# Side chains at the interface of a minibinder and glucose 1-dehydrogenase

The target is glucose 1-dehydrogenase.

Target sequence: MPSAGTSVKAPHPGTQGAAGTRLHGKVALVTGAAQGIGKGIALRLAQEGADIVLHVRHDDERAREAAGEIGALGRACEVVPADLAGTAAVEQLMQRALARFAAIDVLVNNAGIERHAGFLAVSEEDYDAVLDVNLKGPFFLTQAFAQALASTGRPGRIINISSVHEELPFPNFAAYCASKGGLKMLMRNIAVELAPLGITVNNVAPGAIRTPINADLLGESEKLQRLIGQIPLGRMGEPGDVAGAVAFLASDDASYITGSSLVVDGGLLWNYQEQ

Starting binder sequence: GITAEDVGDATLAFLQEVIDSGILDDDSEAELREIIARYKKAAAESDDDAAEVNDFLDAAFGFANELGDQDGDDDDTDDFYQFLMFIYMAFRNR

This is the structural model for those sequences.
């Protein structure tokens, strides 16, 4: 193979077929990426050739393990701990990312929290915590990301990890639903505003996704398998199912897609059954 | 179809697996075992399975809130919440 233009890294042996080059030369910032869906996204984008800014809540063993896994794929990784509830921390996150990589091409807003309380009992403290992390943080991180792209005339991708609850009510989760509904309308608005800059903005809305705490061993319960049967595809999703949708939306294959919400739920949202 | 008892049994299986995984400190494990014990007693004494399962899920979510308030394991708390949210959705759709 001639070595002229060796900037493209070959796919790692054992990765899926044609994946592995769609994001070569790109840098992706993924929030809440120490484990679960966020880690799955970061790993998939790295498998597709991206270097990664790994935002975490804490620079702990999980964060270092995730960074090590990205490094094993042959990609650069910068771990940045930050509390997304604070706008100063959001600005510092973007500054540290740009200091490491000079440009960031893809932003994935995945960090999020939930708090369970009946509407009549929701505390202002829990309301603020949920809204600060799920809406205010993404708002200003996205603003900083888009400002950086605009200052250099670069195109980009913004993907928000939302929830089926951006559409579907969820009793006892009023602040959460407000935050995800707000994130959906924010996404639509800035998709229109940022389109002239070559920046697309989309949501991925997951349903029930397996995570380390609800892993394969819990799937052995016959009682849990009956609940999982409510999902038309007959299984919980995996972080890889969400990550595949994100990789697509980040790629050139999605260049005409903006202002959209892509539901990744195995058909759960439309499987209403009256008993 | 899925009954309230099916949801209660699934919730119990999940919380027991969380205990068995060893991710909880001793105080948190003891609290979760107490929640489980209260549900088992109430379920044995009541003829309103839906009410008892609703109370069980509320207690499980309350436990998750307390875990989220503790530093260091917020990602595990989010994952715990996500699975409880799925169980709760199944409960409401039964």
């Amino acid at each position: 193979m001639p070595s002229a233009g060796t900037s493209v890294k070959a796919p790692h042996p054992g990765t899926q077929g044609a994946a592995g080059t769609r994001l070569h030369g790109k840098v992706a910032l993924v929030t809440g990426a120490a484990q679960g869906i966020g880690k799955g996204i970061a790993l998939r984008l790295a498998q597709e050739g991206a270097d990664i800014v790994l935002h975490v809540r804490h620079d702990d063993e999980r964060a270092r393990e995730a960074a090590g896994e990205i490094g094993a794929l042959g990609r650069a990784c910068e771990v940045v701990p930050a509390d997304l509830a604070g706008t100063a921390a959001v600005e510092q996150l973007m500054q540290r990312a740009l200091a490491r990589f000079a440009a960031i091409d893809v932003l994935v807003n995945n960090a999020g929290i939930e708090r369970h309380a009946g509407f009549l009992a929701v505390s202002e403290e829990d309301y603020d915590a949920v809204l600060d992390v799920n809406l205010k943080g993404p708002f200003f991180l996205t603003q900083a990301f888009a400002q950086a792209l605009a200052s250099t005339g670069r195109p980009g991708r913004i993907i928000n990890i939302s929830s089926v609850h951006e559409e579907l009510p969820f009793p006892n989760f009023a602040a959460y639903c407000a935050s995800k509904g707000g994130l959906k309308m924010l996404m639509r608005n800035i998709a229109v505003e940022l389109a002239p800059l070559g920046i697309t903005v989309n949501n991925v809305a997951p349903g029930a996704i397996r995570t380390p705490i609800n892993a394969d061993l819990l799937g052995e319960s016959e009682k849990l398998q009956r609940l999982i049967g409510q999902i038309p595809l007959g299984r919980m999703g995996e972080p890889g199912d969400v990550a595949g949708a994100v990789a697509f939306l980040a790629s050139d294959d999605a260049s005409y897609i903006t202002g959209s919400s892509l539901v990744v739920d195995g058909g759960l949202l439309w499987n209403y059954q009256e008993q | 179809g899925i009954t309230a008892e099916d949801v209660g049994d699934a919730t119990l299986a999940f919380l027991q697996e969380v205990i068995d995984s060893g991710i909880l400190d001793d105080d948190s494990e003891a609290e979760l075992r107490e929640i489980i014990a209260r549900y088992k007693k109430a379920a044995a004494e009541s003829d309103d399975d839906a009410a008892e399962v609703n109370d069980f899920l509320d207690a499980a979510f309350g436990f998750a809130n307390e875990l989220g308030d503790q530093d260091g394991d917020d990602d595990d708390t989010d994952d715990f919440y996500q699975f409880l949210m799925f169980i709760y959705m199944a409960f409401r759709n039964r």

All structures and binding outcomes described here come from computation, and none has been measured.

## Helices 3 and 4 and the N-terminal loop

The first trial makes two changes in the binder's helix 4, p.Asp79Thr and p.Ile87Tyr. Asp79 hydrogen-bonds to target Gln35 and rests against Thr211 and Ile213, while Ile87 touches target Leu227. The modelled interface deteriorates sharply, leaving no reliable pose to inspect. Threonine may not replace the carboxylate's interaction, or tyrosine may be too bulky beside Leu227. The starting sequence remains the working design.

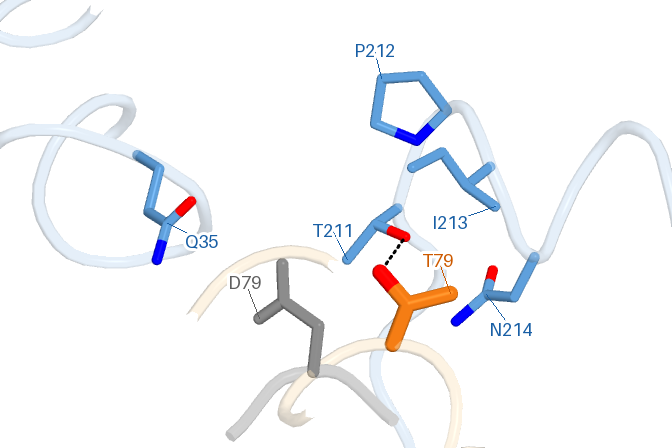
The p.Asp79Thr change near target Gln35, Thr211 and Ile213, with the old side chain gray, the new one orange and target residues blue. Each close-up shows one of several predicted models, with close polar atoms joined by dashes; some don't hold up in repeat predictions, and the text doesn't count them.

Trial 2 pairs p.Phe61Ser with p.Gln82Arg. Phe61, in helix 3, lies against target His116 and Phe173, and Gln82 hydrogen-bonds to target Glu114. The pair is predicted to diminish binding greatly and is dropped. The binder cannot be placed with confidence, but serine plausibly gives up aromatic packing, and arginine may be too long despite a charge that complements Glu114.

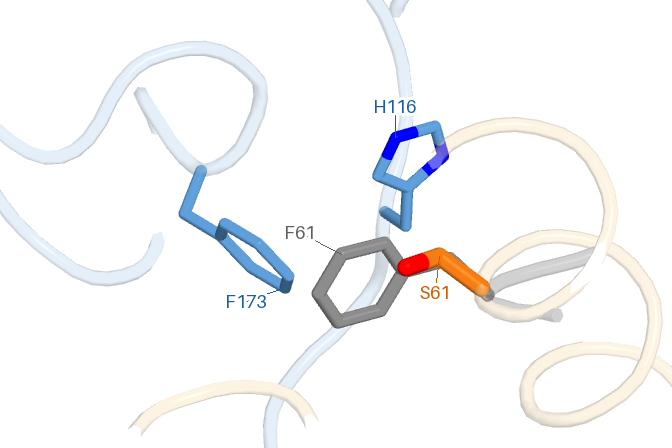
The p.Phe61Ser change beside target His116 and Phe173.

Trial 3 combines p.Ile2Phe, p.Asn65Asp and p.Tyr81Gln. Ile2, in the N-terminal loop, touches target Arg226, Leu227 and Gln230. Asn65 and Tyr81 both hydrogen-bond to the backbone of target His116, and the tyrosine ring covers target Glu114, Arg115, His116 and Phe173. The modelled interaction gets weaker, so the working design stands. Asp65 keeps its backbone bond, but Phe2 loses Gln230 and Gln81 reaches only Glu114. Losing the ring's broad surface is a likely contributor.

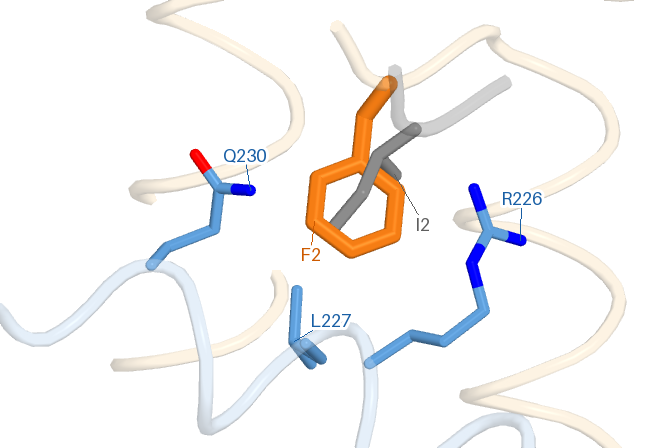
The p.Ile2Phe change beside target Arg226, Leu227 and Gln230.

## Helix 1 and the acidic stretch leading into helix 4

Trial 4 brings p.Ala13Gly, p.Asp75Glu and p.Asp76Leu. Ala13 grazes target Ser221, Asp75 contacts target Gln35 and forms a salt bridge with Arg57, and Asp76 pairs with target Arg62. Predicted binding stays about level, and nothing is kept. Gly13 and Leu76 make little contact, while Glu75 and the binder's Asp73 now pair with Arg62. Neighboring carboxylates seem able to cover for one another.

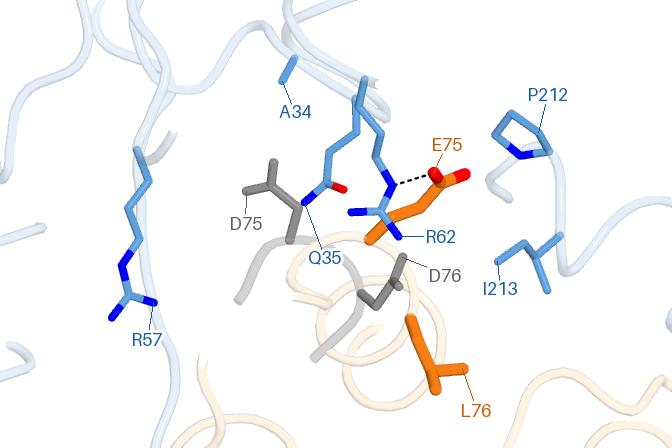
The p.Asp75Glu and p.Asp76Leu changes near target Gln35, Arg57 and Arg62.

In trial 5 the changes are p.Ala10Gly and p.Asp71Tyr. Ala10, in helix 1, sits against target Lys223, Leu224 and Leu227, whereas Asp71 has no lasting partner. The modelled interface fares much as before, and the working design is retained. Gly10 only brushes those target residues, and Tyr71 finds no partner. Binder Phe14 now reaches Leu224, perhaps making up for the missing methyl group.

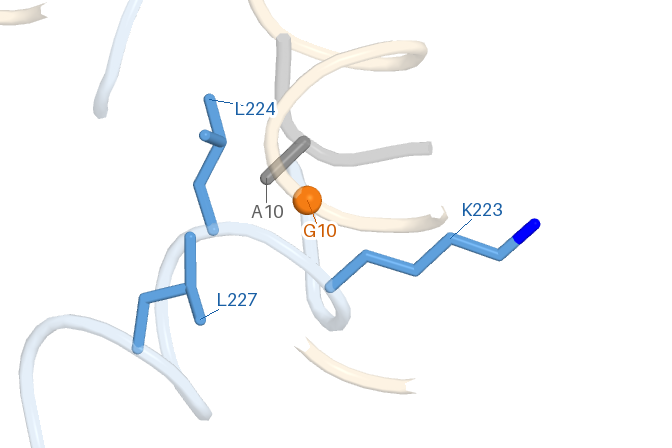
The p.Ala10Gly change facing target Lys223, Leu224 and Leu227.

Trial 6 applies p.Asp71Glu and p.Asp73Ser to residues without steady target contacts. The modelled interaction is essentially unchanged, and neither is carried forward. The replacements also stay unengaged. Binder Asp75 loses its salt bridge to target Arg57, as in the previous two trials, which suggests that this bridge contributes little.

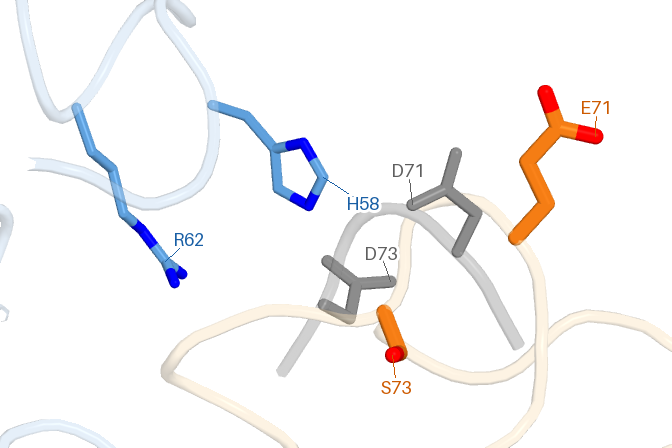
The p.Asp73Ser and p.Asp71Glu changes, with target His58 and Arg62.

## The aromatic residues of helix 4

Trial 7 introduces p.Phe83Leu, p.Phe86Asp and p.Tyr88Phe. Phe83 contacts target Asn214, Leu224 and Met236, and Phe86 nestles among target Ala208, Leu227, Ile228 and Ile231. Tyr88 meets target Phe170 and Phe173 and hydrogen-bonds to Asn172. The modelled interaction gets far weaker, with no dependable pose, and the set is discarded. Burying aspartate among nonpolar groups is a probable cost, since it must shed water without gaining a partner. The smaller Leu83 and the missing hydroxyl at position 88 may also matter.

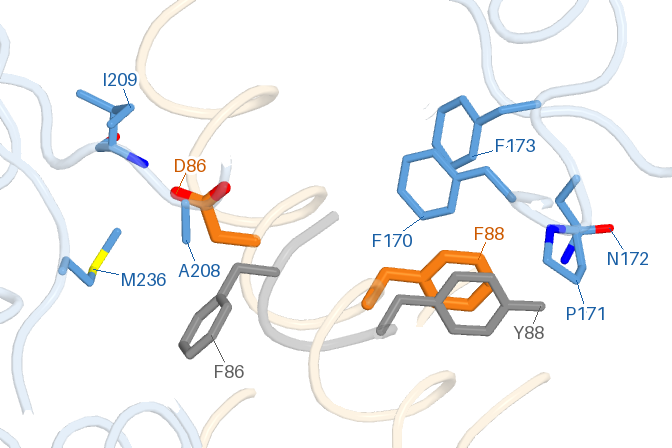
The p.Phe86Asp and p.Tyr88Phe changes near target Phe170, Asn172, Phe173 and Ala208.

Trial 8 groups p.Asp6Gln, p.Tyr81Asn and p.Arg94Leu. Asp6 forms a salt bridge with target Arg226, Tyr81 covers the patch around target His116, and the backbone of Arg94 hydrogen-bonds to target Gln275. Together they are predicted to diminish binding and are left behind. The new contacts are uncertain. As in trial 3, a small polar amide may be a poor substitute for the ring, although removing the charge at position 6 could also be responsible.

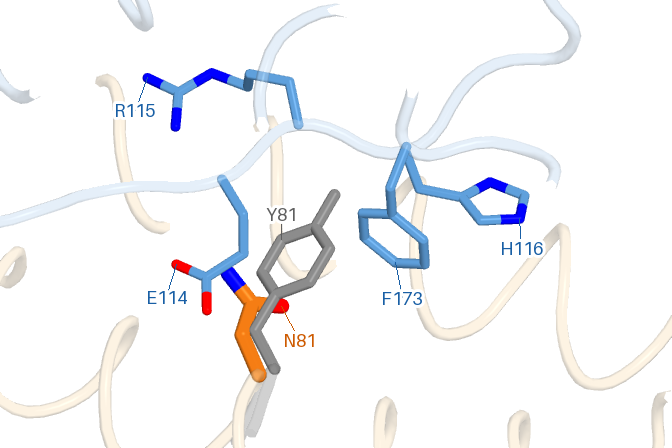
The p.Tyr81Asn change beside target Glu114, Arg115, His116 and Phe173.

## Contacts around target Leu227 and Glu114

Trial 9 alters helix 1 with p.Ala10Val and p.Val18Phe. Ala10 touches target Lys223, Leu224 and Leu227, while Val18 only skims target Ile213. The modelled interface improves greatly, and this variant becomes the working design. Val10 keeps the same neighbors, Phe18 settles against Ile213, and the backbones of binder Gly68 and Ala90 gain hydrogen bonds to target Arg115 and Gln230, respectively. The added nonpolar bulk probably makes for a closer fit.

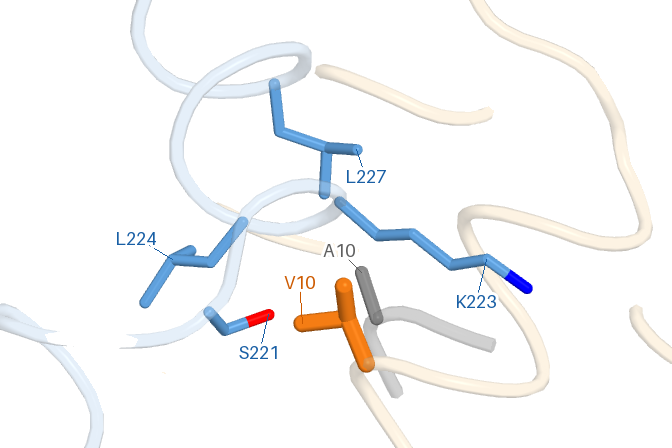
The p.Ala10Val change facing target Ser221, Lys223, Leu224 and Leu227.

Trial 10 couples p.Asp78His with p.Tyr81Met. Asp78 sits near the like charge of target Glu114. Tyr81 touches target Glu114, Arg115 and Phe173 and bonds to the His116 backbone. The pair is predicted to boost binding, and both changes are kept. His78 hydrogen-bonds to Glu114 and the backbone of target Gly112, Met81 holds on to Glu114 and Phe173, and binder Gln82 gains a bond to target Tyr176. Histidine likely trades repulsion for hydrogen bonding, while methionine preserves nonpolar contact with Phe173 that glutamine loses.

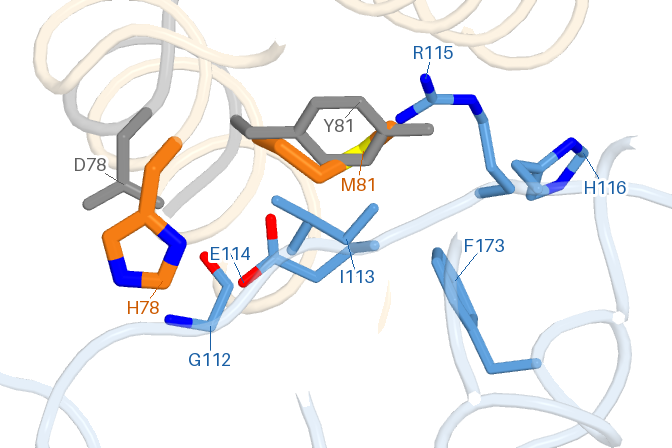
The p.Tyr81Met and p.Asp78His changes around target Gly112, Glu114 and Phe173.

Trial 11 consists of p.Ile2Val and p.Phe18Val. Ile2 now lies on target Arg226 and Leu227, and Phe18 on target Ile213. Predicted binding hardly moves, so the working design keeps Ile2 and Phe18. Both valines retain those contacts, and Val2 adds target Gln230. The ring at position 18 thus looks dispensable, which points indirectly to Val10 as the larger contributor in trial 9.

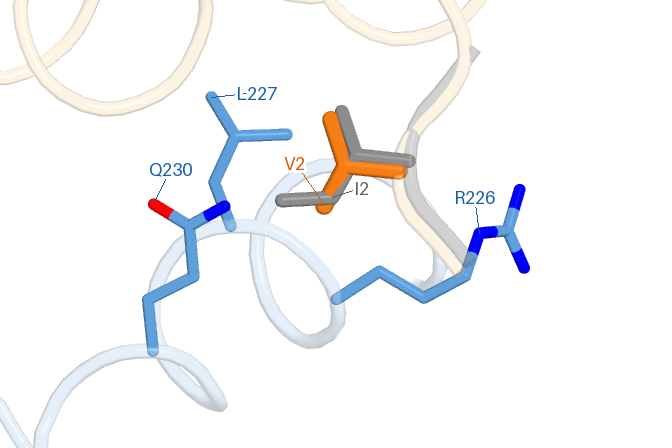
The p.Ile2Val change beside target Arg226, Leu227 and Gln230.

## Around target Ile213 and the interface rim

Trial 12 makes p.Asp74Ile, p.Phe80His and p.Phe83Leu. Asp74 and Phe80 have only glancing contact with target Arg57 and Ile213, respectively, while Phe83 lies against target Asn214, Leu217 and Met236. The modelled interface deteriorates severely, and none is adopted. Ile74 has no steady partner, His80 touches Ile213, and Leu83 loses Leu217. Binder Gly68 and Asp73 also lose backbone hydrogen bonds to the target. Leucine may underfill position 83, consistent with trial 7, but neither trial isolates it.

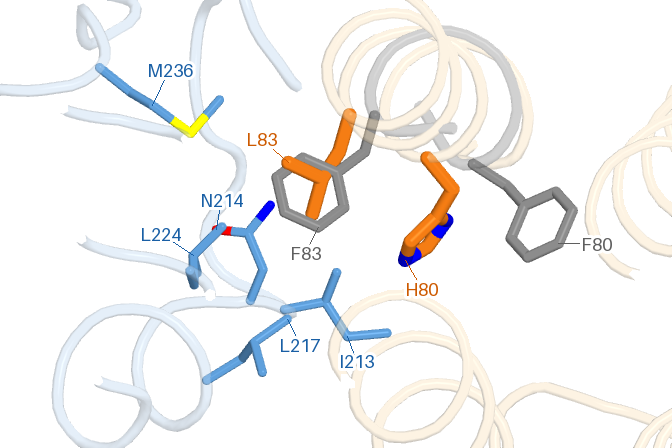
The p.Phe83Leu and p.Phe80His changes near target Ile213, Asn214, Leu217 and Met236.

Trial 13 joins p.Asp49Leu, p.Asp69Arg and p.Asp79Glu. Asp49 has no stable target contact, Asp69 pairs with target Arg115 but lies near target Asp126, and Asp79 bonds to target Gln35 and touches Thr211. The modelled interaction gets stronger, and all three enter the working design. Glu79 hydrogen-bonds to target Gln35, Thr211 and the Ile213 backbone, probably because its extra methylene lends reach that aspartate and threonine lack. Arg69 pairs with Asp126 but faces Arg115, exchanging one repulsion for another. Leu49 stays out of contact.

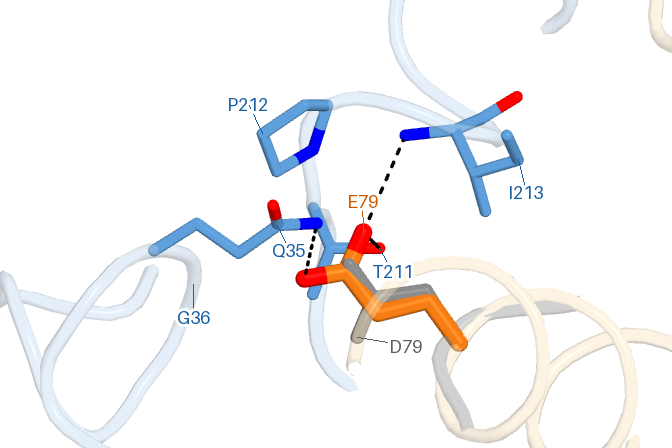
The p.Asp79Glu change among target Gln35, Thr211 and Ile213.

Trial 14 tests p.Phe14Tyr and p.Arg92Leu. Phe14 rests on target Ile213 and Leu217, and Arg92 on target Pro171. The modelled interaction holds steady, and the working design stays as it is. Tyr14 contacts target Asn214, Leu217 and Leu218, and Leu92 adds target Phe170. Losses elsewhere, including the bond from binder Gln82 to target Tyr176, may offset these gains.

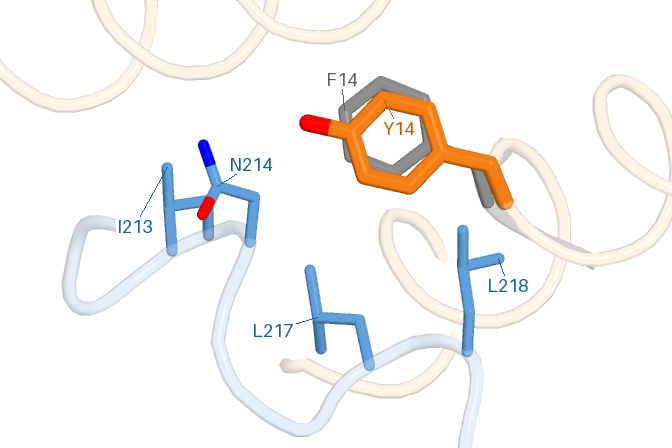
The p.Phe14Tyr change beside target Ile213, Asn214, Leu217 and Leu218.

Trial 15 combines p.Ile2Val with p.Ala90Val. Both original residues touch target Leu227, and Ile2 also meets target Arg226. There is no appreciable shift in predicted binding, and neither change is kept. Each valine adds contact with target Gln230, while binder Phe86 loses target Ile228. This edge appears to tolerate modest differences in size.

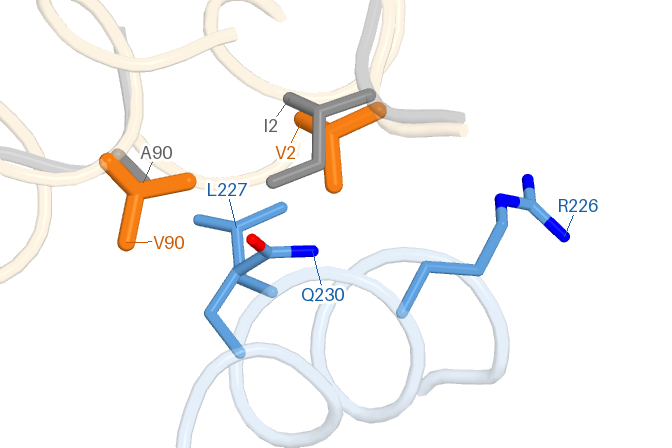
The p.Ile2Val and p.Ala90Val changes near target Arg226, Leu227 and Gln230.

## The interface as a whole

The best design is the one from trial 13, with a modelled interface far better than that of the start. It carries p.Ala10Val, p.Val18Phe, p.Asp49Leu, p.Asp69Arg, p.Asp78His, p.Asp79Glu and p.Tyr81Met.

Final binder sequence: GITAEDVGDVTLAFLQEFIDSGILDDDSEAELREIIARYKKAAAESDDLAAEVNDFLDAAFGFANELGRQDGDDDDTHEFMQFLMFIYMAFRNR

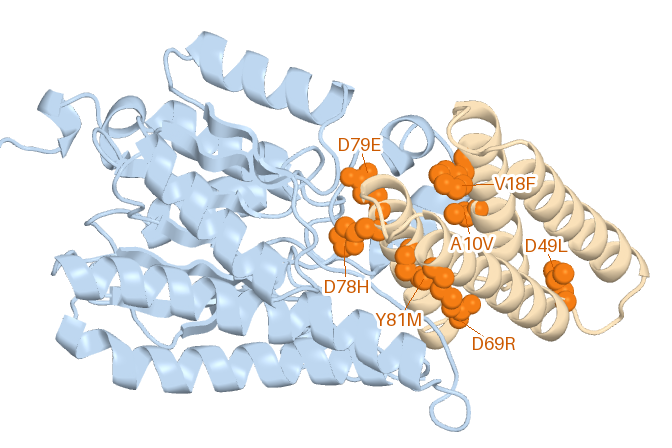
The whole final complex, with the target pale blue, the binder pale orange and side chains that differ from the start as orange spheres.

Because every trial bundles changes, the preferences of single positions are inferences. The predictions favor a nonpolar face on helix 4, with Phe83 and Phe86 against the target surface around Leu217, Leu227, Ile231 and Met236, supported by valine at position 10 of helix 1. Around target Phe173, they favor aromatic or methionine side chains, supplied by binder Phe61, Met81, Met85 and Tyr88.

Among the polar contacts, they favor hydrogen-bond donors such as His78 and Gln82 beside target Glu114, and a glutamate at position 79 long enough to bond with target Gln35, Thr211 and the Ile213 backbone. Binder positions 71, 75 and 76 appear more forgiving. The features to avoid are a charge at position 86, an acid at 78, small polar residues at 61 or 81, and possibly a smaller side chain at 83 or bulkier ones at 82 and 87.